Interface mutations in a nanobody designed against a bacterial nucleotidyltransferase domain

The target was a bacterial nucleotidyltransferase domain-containing protein, and the binder was a nanobody (VHH).

Target sequence: MAHGIQPGDIRYIINTLAKFPEVEKASIFGSRALGNFKKGSDIDLALHGDKVNFTTIAHVKDLLQEDSPMPYLFDVVDYTHCQSEELKNHIDQFGQTIYTK

Starting nanobody: QVQLQESGGGLVQPGGSLRLSCAASGSFSSILLMGWYRQTPGNQRELVATIKSNGYTYYADSLKGRFTISRENAENTVYLQMNSLKPEDTAIYYCKYIIRSLSGPLEEYWGQGTQVTVSS

Co-folded model of the target and the binder:
């Protein structure tokens, strides 16, 4: 894996995602957003799935950010329902799949 | 507006011990995470240890249990106990907090750094 995250932390993320049957695939797509004012996150996750919704995103983020031992700032986005073509293109070009249902 | 105050660095002989501390002050809703990173010249900052408000601790795999992180909730203070110090532990040590701001977002704050030097 070329994303620089320790294997044990990746396994934790995968195990968390596996609790959500609506999540069909997940990718890590970069640690910093473009733009002069945006604070970066350590781990950016894109979730794929027709049934992924706002509740899915919030629960995954809560489990990874609040309820886990991991020290990272997370951002979690819904790829499938994302309205931003720029963000989708970025994920398509630079994303690295870490989980497939 | 959050300020971090680090202390406890200095010069120590190999095998010695130091205790670093970092206190947070200012306006915020809550603290999610407190911790320590270190940096040597020419290298990126590396994780040392963190402790979360829920009590979970996280240590860099490479430190082999010589360092212990702890906290004092009443003072918003995190500590790093460093034992059996080696010359390779020489670095600038930075405290890091992840804090929920009064407006809700999580924000990352770094201290100014404190030098630890281990030499005979």
């Amino acid at each position: 894996m070329a994303h620089g995250i320790q294997p044990g932390d990746i396994r934790y993320i995968i195990n968390t995602l596996a609790k959500f049957p609506e999540v069909e695939k997940a990718s890590i797509f970069g640690s910093r957003a473009l733009g002069n004012f945006k604070k970066g996150s350590d781990i950016d996750l894109a979730l794929h799935g027709d049934k992924v919704n706002f509740t899915t995103i919030a629960h995954v983020k809560d489990l990874l950010q609040e309820d886990s031992p991991m020290p990272y700032l997370f951002d979690v986005v819904d790829y499938t329902h994302c309205q931003s073509e720029e963000l989708k293109n970025h994920i398509d070009q630079f994303g690295q799949t870490i989980y497939t249902k | 507006q959050v300020q971090l105050q680090e202390s406890g660095g200095g010069l120590v002989q190999p095998g010695g011990s130091l205790r670093l501390s970092c206190a947070a002050s200012g306006s915020f809703s809550s603290i999610l995470l407190m911790g320590w990173y270190r940096q040597t010249p020419g290298n990126q900052r590396e994780l040392v240890a963190t402790i979360k408000s829920n009590g979970y601790t996280y240590y860099a795999d490479s430190l082999k249990g010589r360092f212990t992180i702890s906290r004092e909730n009443a003072e918003n203070t995190v500590y790093l106990q460093m034992n059996s110090l080696k010359p390779e532990d020489t670095a600038i040590y930075y405290c890091k907090y992840i804090i929920r701001s009064l407006s809700g977002p999580l924000e990352e704050y770094w201290g100014q750094g404190t030098q630890v030097t281990v030499s005979s």

The site on the target comprised Gln6, Pro7 and Asp9, the helical residues Leu64 to Asp67, and the following loop from Ser68 to Leu73. All structures and binding effects described here were computed, and none was measured experimentally. Each mutant was made from, and compared with, the best design so far, called the working design. Mutated positions belong to the nanobody, and the residues they contact to the target.

1. Threonine 50 to methionine was paired with glutamate 107 to methionine. Thr50, in CDR2, had rested against target Pro71, while Glu107, in CDR3, had no stable partner. The model predicted a much weaker interface, and the pair was discarded. The mutant could not be placed reliably; methionine may have crowded Pro71, although the two effects were not separated.

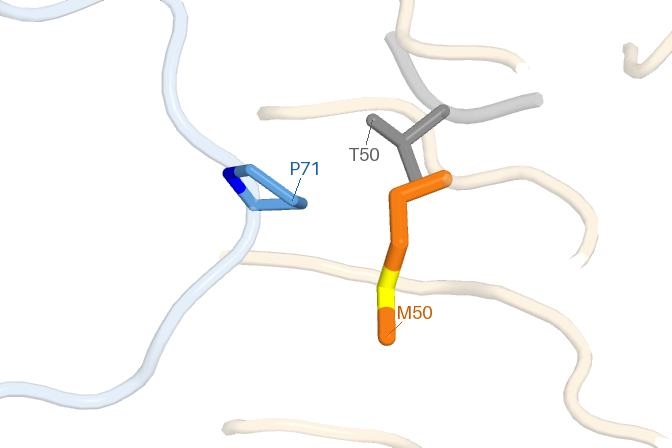
Threonine 50 to methionine beside target Pro71, with the old side chain in gray, the new in orange and the target in blue. Dashes in these pictures mark polar contacts in a single prediction; some don't hold up in repeat predictions, and the text doesn't count them.

2. Leucine 32 to histidine, in CDR1, accompanied tyrosine 56 to serine, in CDR2. Leu32 had touched target Gln65, and Tyr56 had covered Ser68 and Pro69. Predicted affinity improved, and this became the working design. His32 lay against target Glu66 and hydrogen-bonded to it, a plausible source of the gain, while Ser56 still met Pro69. Nanobody Tyr58 gained a hydrogen bond to target Tyr72, and nanobody Leu106 loosened from Gln65 and Leu73.

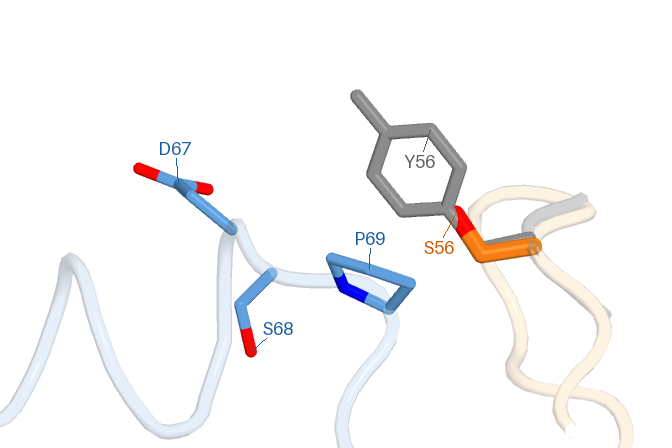
Tyrosine 56 to serine, with target Asp67, Ser68 and Pro69.

3. Asparagine 54 to isoleucine and tyrosine 58 to arginine both altered CDR2. Asn54 had grazed target Glu66 and Ser68; Tyr58 had hydrogen-bonded to Gln6, Asp9 and Tyr72 and lain against Met70 and Pro71. As a result of the pair, much predicted affinity was lost, and neither was kept. Ile54 made only glancing contacts, while Arg58 retained Pro71 and formed a salt bridge with Asp9. That charge pair apparently could not offset the other changes, including the lost bonds to Gln6 and Tyr72.

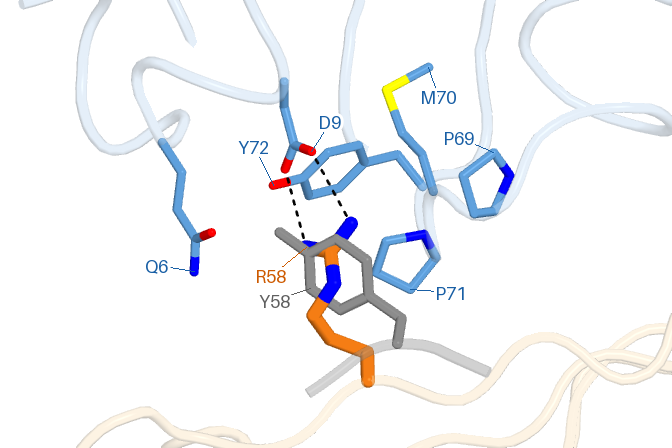
Tyrosine 58 to arginine, with target Gln6, Asp9 and Pro69 to Tyr72.

4. Threonine 50 to lysine was combined with arginine 100 to glycine, in CDR3. Thr50 had touched target Pro71, and Arg100 had formed a salt bridge with Glu66. The model indicated a greatly weakened interface, and the working design stood. No dependable binding geometry emerged. A long, charged side chain may have been ill suited to the proline ring, and glycine may have loosened CDR3.

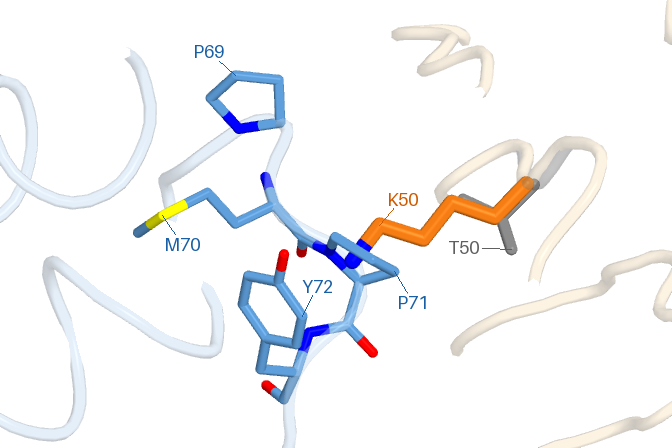
Threonine 50 to lysine, superimposed on the working design's pose, with target Pro69 to Tyr72.

5. Histidine 32 to leucine restored the starting residue where histidine had hydrogen-bonded to target Glu66. Predicted affinity diminished, so histidine stayed. Leu32 touched Gln65 and Glu66 but could not supply that bond. The loss came despite a new salt bridge from nanobody Lys96 to target Asp42, suggesting that the polar contact was valuable in this background.

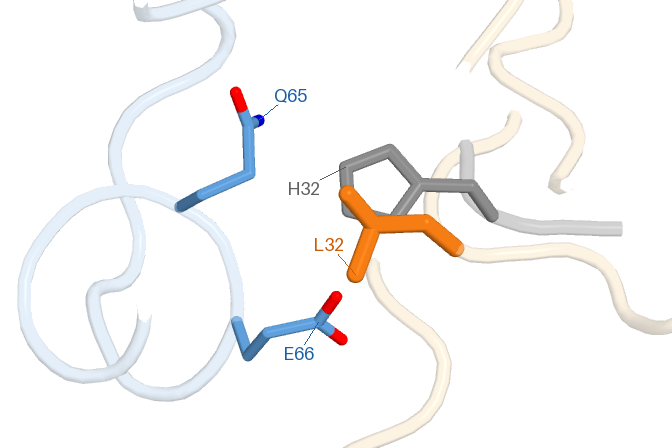
Histidine 32 to leucine, with target Gln65 and Glu66.

6. Threonine 50 to methionine was joined by tyrosine 58 to histidine. Both old residues had touched target Pro71, and Tyr58 had also bonded to Gln6, Asp9 and Tyr72. The mutations cost a large amount of computed affinity and were dropped. The arrangement of the complex was uncertain. This second loss involving Met50 was consistent with limited room beside Pro71, though the shorter histidine may also have missed tyrosine's partners.

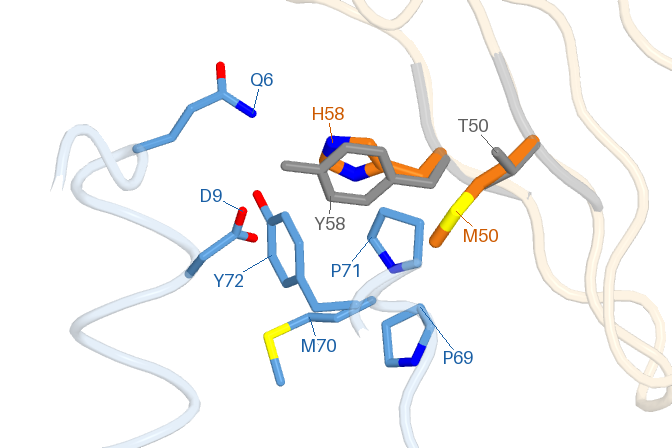
Tyrosine 58 to histidine and threonine 50 to methionine, superimposed on the working design's pose, with target Gln6, Asp9 and Pro69 to Tyr72.

7. Serine 56 to leucine was paired with leucine 106 to methionine, in CDR3. Ser56 had met target Pro69, while Leu106 had only brushed Gln65, Glu66 and Leu73. The model predicted a stronger interface, and both mutations were carried forward. Leu56 covered Ser68 and Pro69, and Met106 settled against Leu73. Better nonpolar contact at either position could have explained the gain.

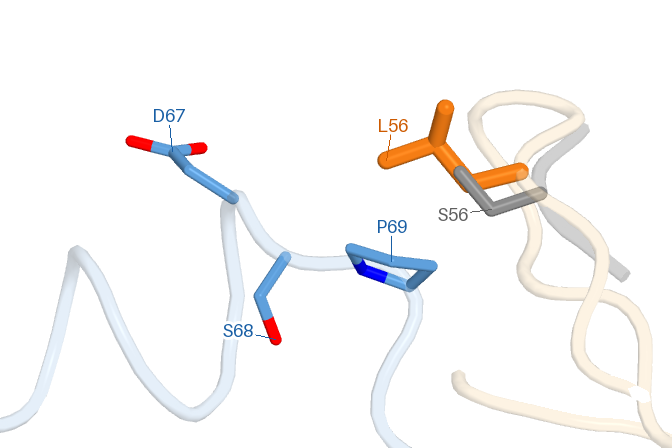
Serine 56 to leucine, with target Asp67, Ser68 and Pro69.

8. Leucine 56 to isoleucine accompanied arginine 100 to tryptophan. Leu56 had covered target Ser68 and Pro69, and Arg100 had paired with Glu66. Predicted affinity fell sharply, and the mutant was set aside. Ile56 kept only Pro69, Trp100 scarcely reached Glu66, and nanobody Asn54 lost its hydrogen bond to the Glu66 backbone. Isoleucine's branching near the backbone or tryptophan's bulk may have disturbed the fit.

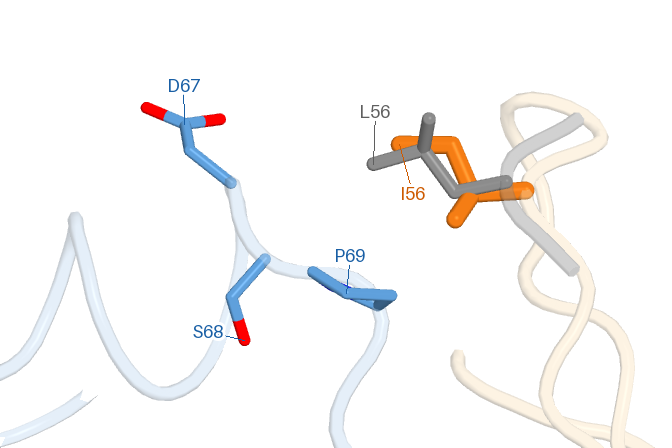
Leucine 56 to isoleucine, with target Asp67, Ser68 and Pro69.

9. Tyrosine 58 to tryptophan replaced a residue that had hydrogen-bonded to target Asp9 and Tyr72 and lain along Pro69 to Pro71. The mutation brought a gain in predicted affinity and entered the working design. Trp58 contacted Gln6, Asp9 and Pro71 and kept a hydrogen bond to Asp9, while the backbone of nanobody Tyr59 gained one to Gln6. The larger ring, still a hydrogen-bond donor, probably engaged this patch well enough to outweigh nanobody His32 losing Glu66.

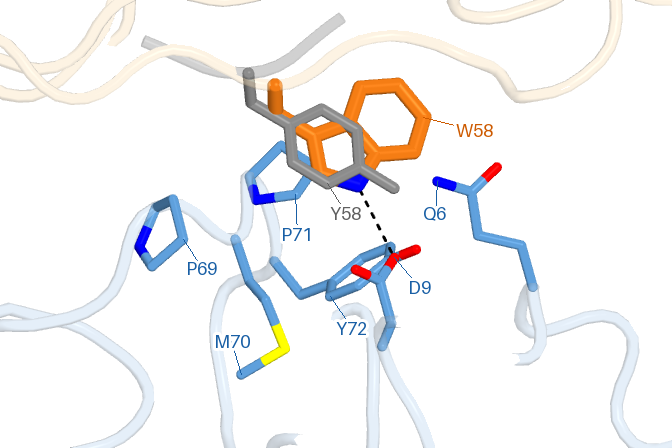
Tyrosine 58 to tryptophan, with target Gln6, Asp9 and Pro69 to Tyr72.

10. Leucine 33 to proline, in CDR1, was combined with arginine 100 to serine. Leu33 had touched target Pro71, and Arg100 had paired with Glu66. The modelled interface was far weaker, and neither mutation was retained. With no trustworthy placement, the cause remained open; proline may have distorted the backbone beside Pro71.

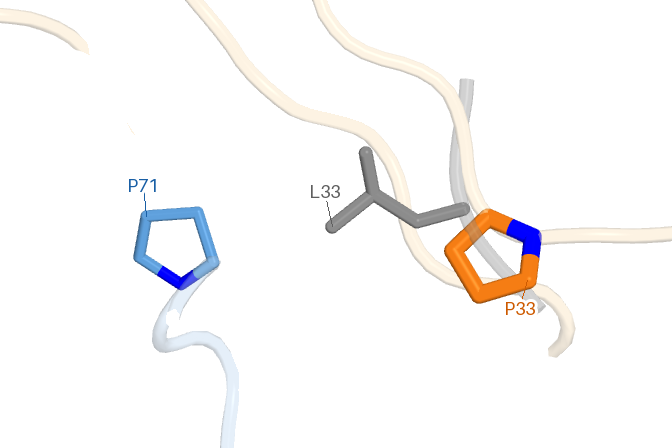
Leucine 33 to proline, superimposed on the working design's pose, with target Pro71.

11. Tryptophan 58 to phenylalanine changed the ring that had contacted target Gln6 and Pro71 and bonded to Asp9. Predicted affinity was greatly diminished, so tryptophan stayed. Phe58 touched Asp9, Pro69 and Pro71 without hydrogen bonding, and nanobody Tyr59 and Asp61 lost their backbone bonds to Gln6. An aromatic ring alone therefore seemed insufficient, as tyrosine and tryptophan had each offered a donor as well.

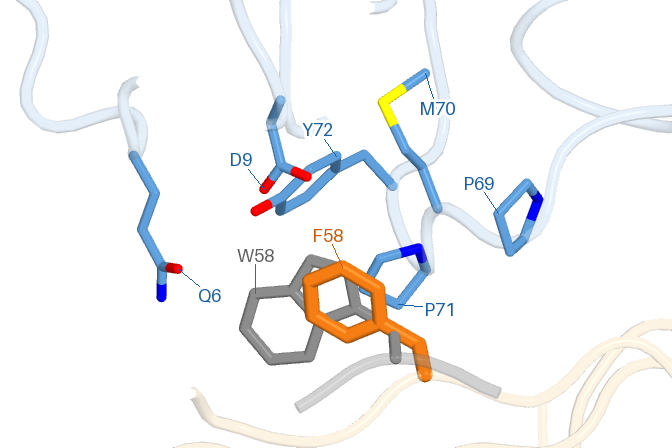
Tryptophan 58 to phenylalanine, with target Gln6, Asp9 and Pro69 to Tyr72.

12. Leucine 33 to tyrosine was paired with tyrosine 59 to serine, in CDR2. Leu33 had met target Pro71, and the Tyr59 backbone had bonded to Gln6. Together they caused a large loss of computed affinity and were discarded. Both interactions persisted with the new residues, so the contacts did not explain the result.

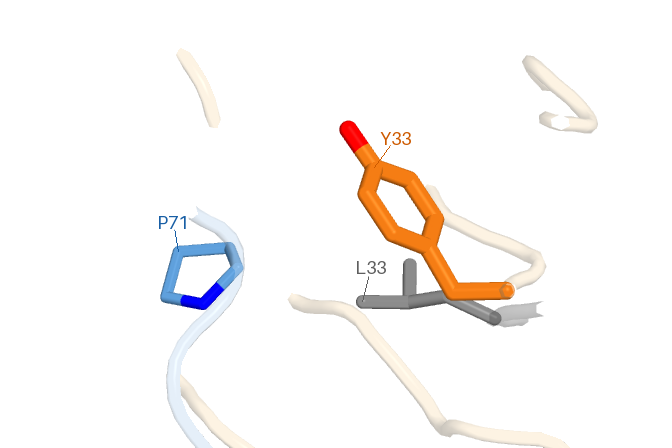
Leucine 33 to tyrosine, with target Pro71.

13. Isoleucine 98 to proline altered a CDR3 residue that had rested against target Leu73. The model predicted a severely weakened interface, and isoleucine was kept. The mutant had no well-defined position on the target. Proline restricts the backbone and lacks an amide hydrogen, so it may have deformed the base of CDR3 besides removing a nonpolar contact.

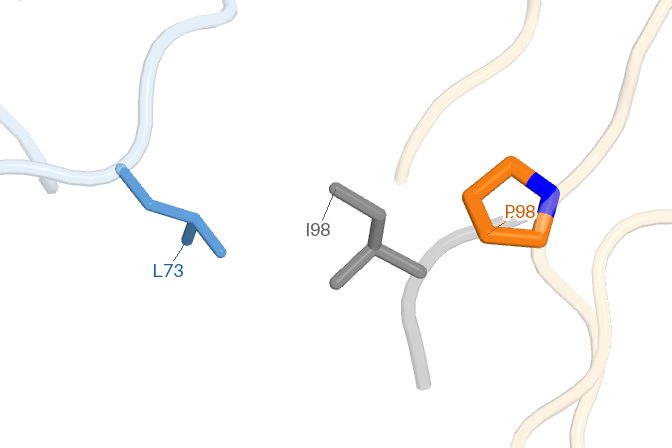
Isoleucine 98 to proline, with target Leu73.

14. Leucine 33 to isoleucine accompanied lysine 52 to tyrosine, in CDR2. Leu33 had touched target Pro71; Lys52 had lain against Pro69 and hydrogen-bonded to the backbone of Gln65, Ser68 and Met70. Predicted affinity fell far below that of the working design, which was retained. No reliable complex was obtained. Lysine's ammonium group can serve several carbonyls at once, an arrangement tyrosine probably could not reproduce, though Ile33 may have contributed.

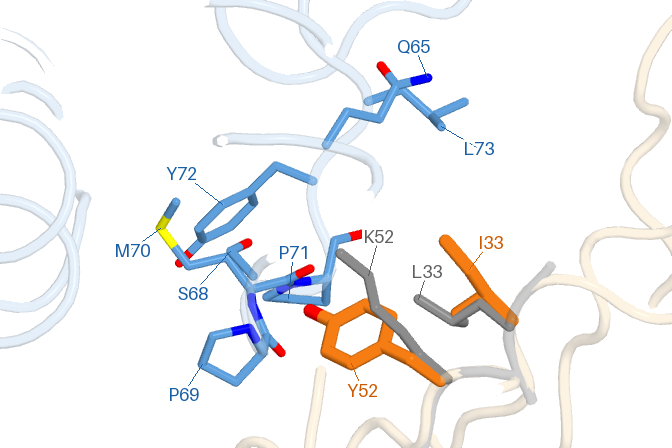
Lysine 52 to tyrosine and leucine 33 to isoleucine, superimposed on the working design's pose, with target Gln65 and Ser68 to Leu73.

15. Histidine 32 to asparagine was combined with lysine 52 to methionine. His32 had touched target Gln65, and Lys52 had held the backbone of Gln65, Ser68 and Met70. As a result, much predicted affinity was lost, and the pair was dropped. The binding geometry was again unresolved. Methionine resembles lysine in shape but lacks its ammonium group, which pointed to those backbone bonds without excluding an effect of Asn32.

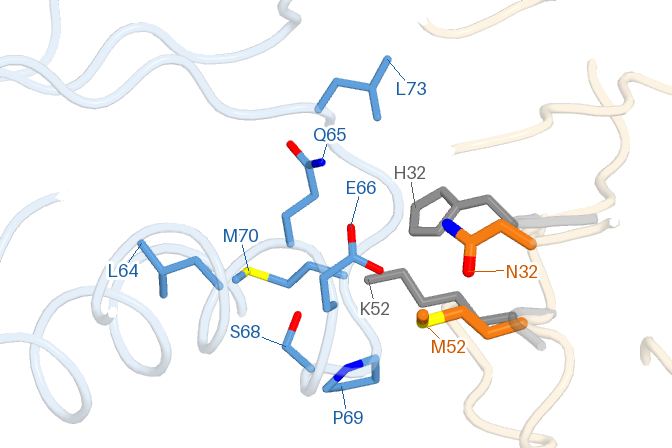
Lysine 52 to methionine and histidine 32 to asparagine, superimposed on the working design's pose, with target residues including Gln65, Glu66, Ser68 and Met70.

16. Tyrosine 59 to phenylalanine was paired with arginine 100 to asparagine. The Tyr59 backbone had bonded to target Gln6, and Arg100 had formed the salt bridge with Glu66. The model predicted an interface of about the same strength, and the working design was unchanged. Phe59 kept the backbone bond, Asn100 had no lasting partner, and nanobody His32 lost contact with Gln65. The salt bridge thus appeared dispensable here, making its removal alone an unlikely explanation for the earlier losses involving position 100.

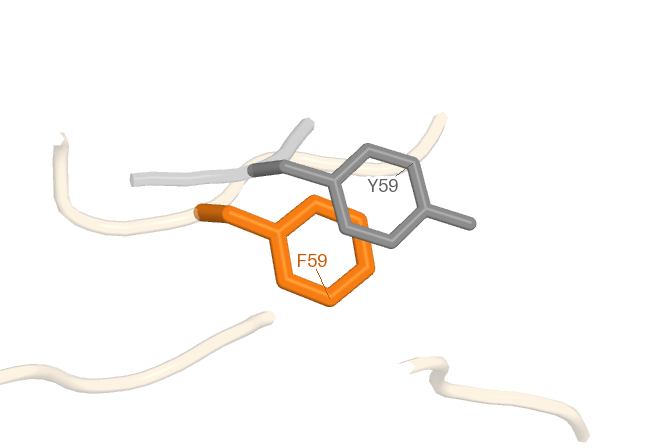
Tyrosine 59 to phenylalanine, with no target residue near enough to be drawn.

The best design overall was mutant 9, which carried leucine 32 to histidine, tyrosine 56 to leucine, tyrosine 58 to tryptophan and leucine 106 to methionine relative to the start. Its interface was modelled with confidence, and it was predicted to bind far better than the starting nanobody.

Final nanobody: QVQLQESGGGLVQPGGSLRLSCAASGSFSSIHLMGWYRQTPGNQRELVATIKSNGLTWYADSLKGRFTISRENAENTVYLQMNSLKPEDTAIYYCKYIIRSLSGPMEEYWGQGTQVTVSS

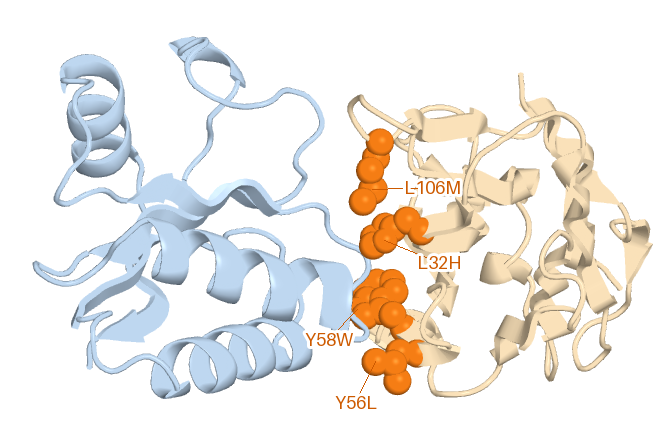
The final complex, with the target in pale blue, the nanobody in pale orange and side chains that differ from the start as orange spheres.

The predictions favored a binder that surrounded target Pro71 with Leu33, framework Leu47, Thr50 and Trp58. The clearest preference was at position 58, for a large aromatic residue able to donate a hydrogen bond to target Asp9, with the nearby nanobody backbone engaging Gln6. Histidine was preferred to leucine at position 32, although its bond to Glu66 did not persist. Paired mutations suggested, less firmly, lysine at 52 for the target's backbone carbonyls, a small residue at 50, leucine at 56 over Ser68 and Pro69, and methionine at 106 joining nanobody Ile98 against target Leu73. Position 100 did not appear to need a charge. The predictions argued against phenylalanine at 58 and proline at 98 and, with the same caution about pairs, against long side chains at 50 or replacing Leu33 or Lys52.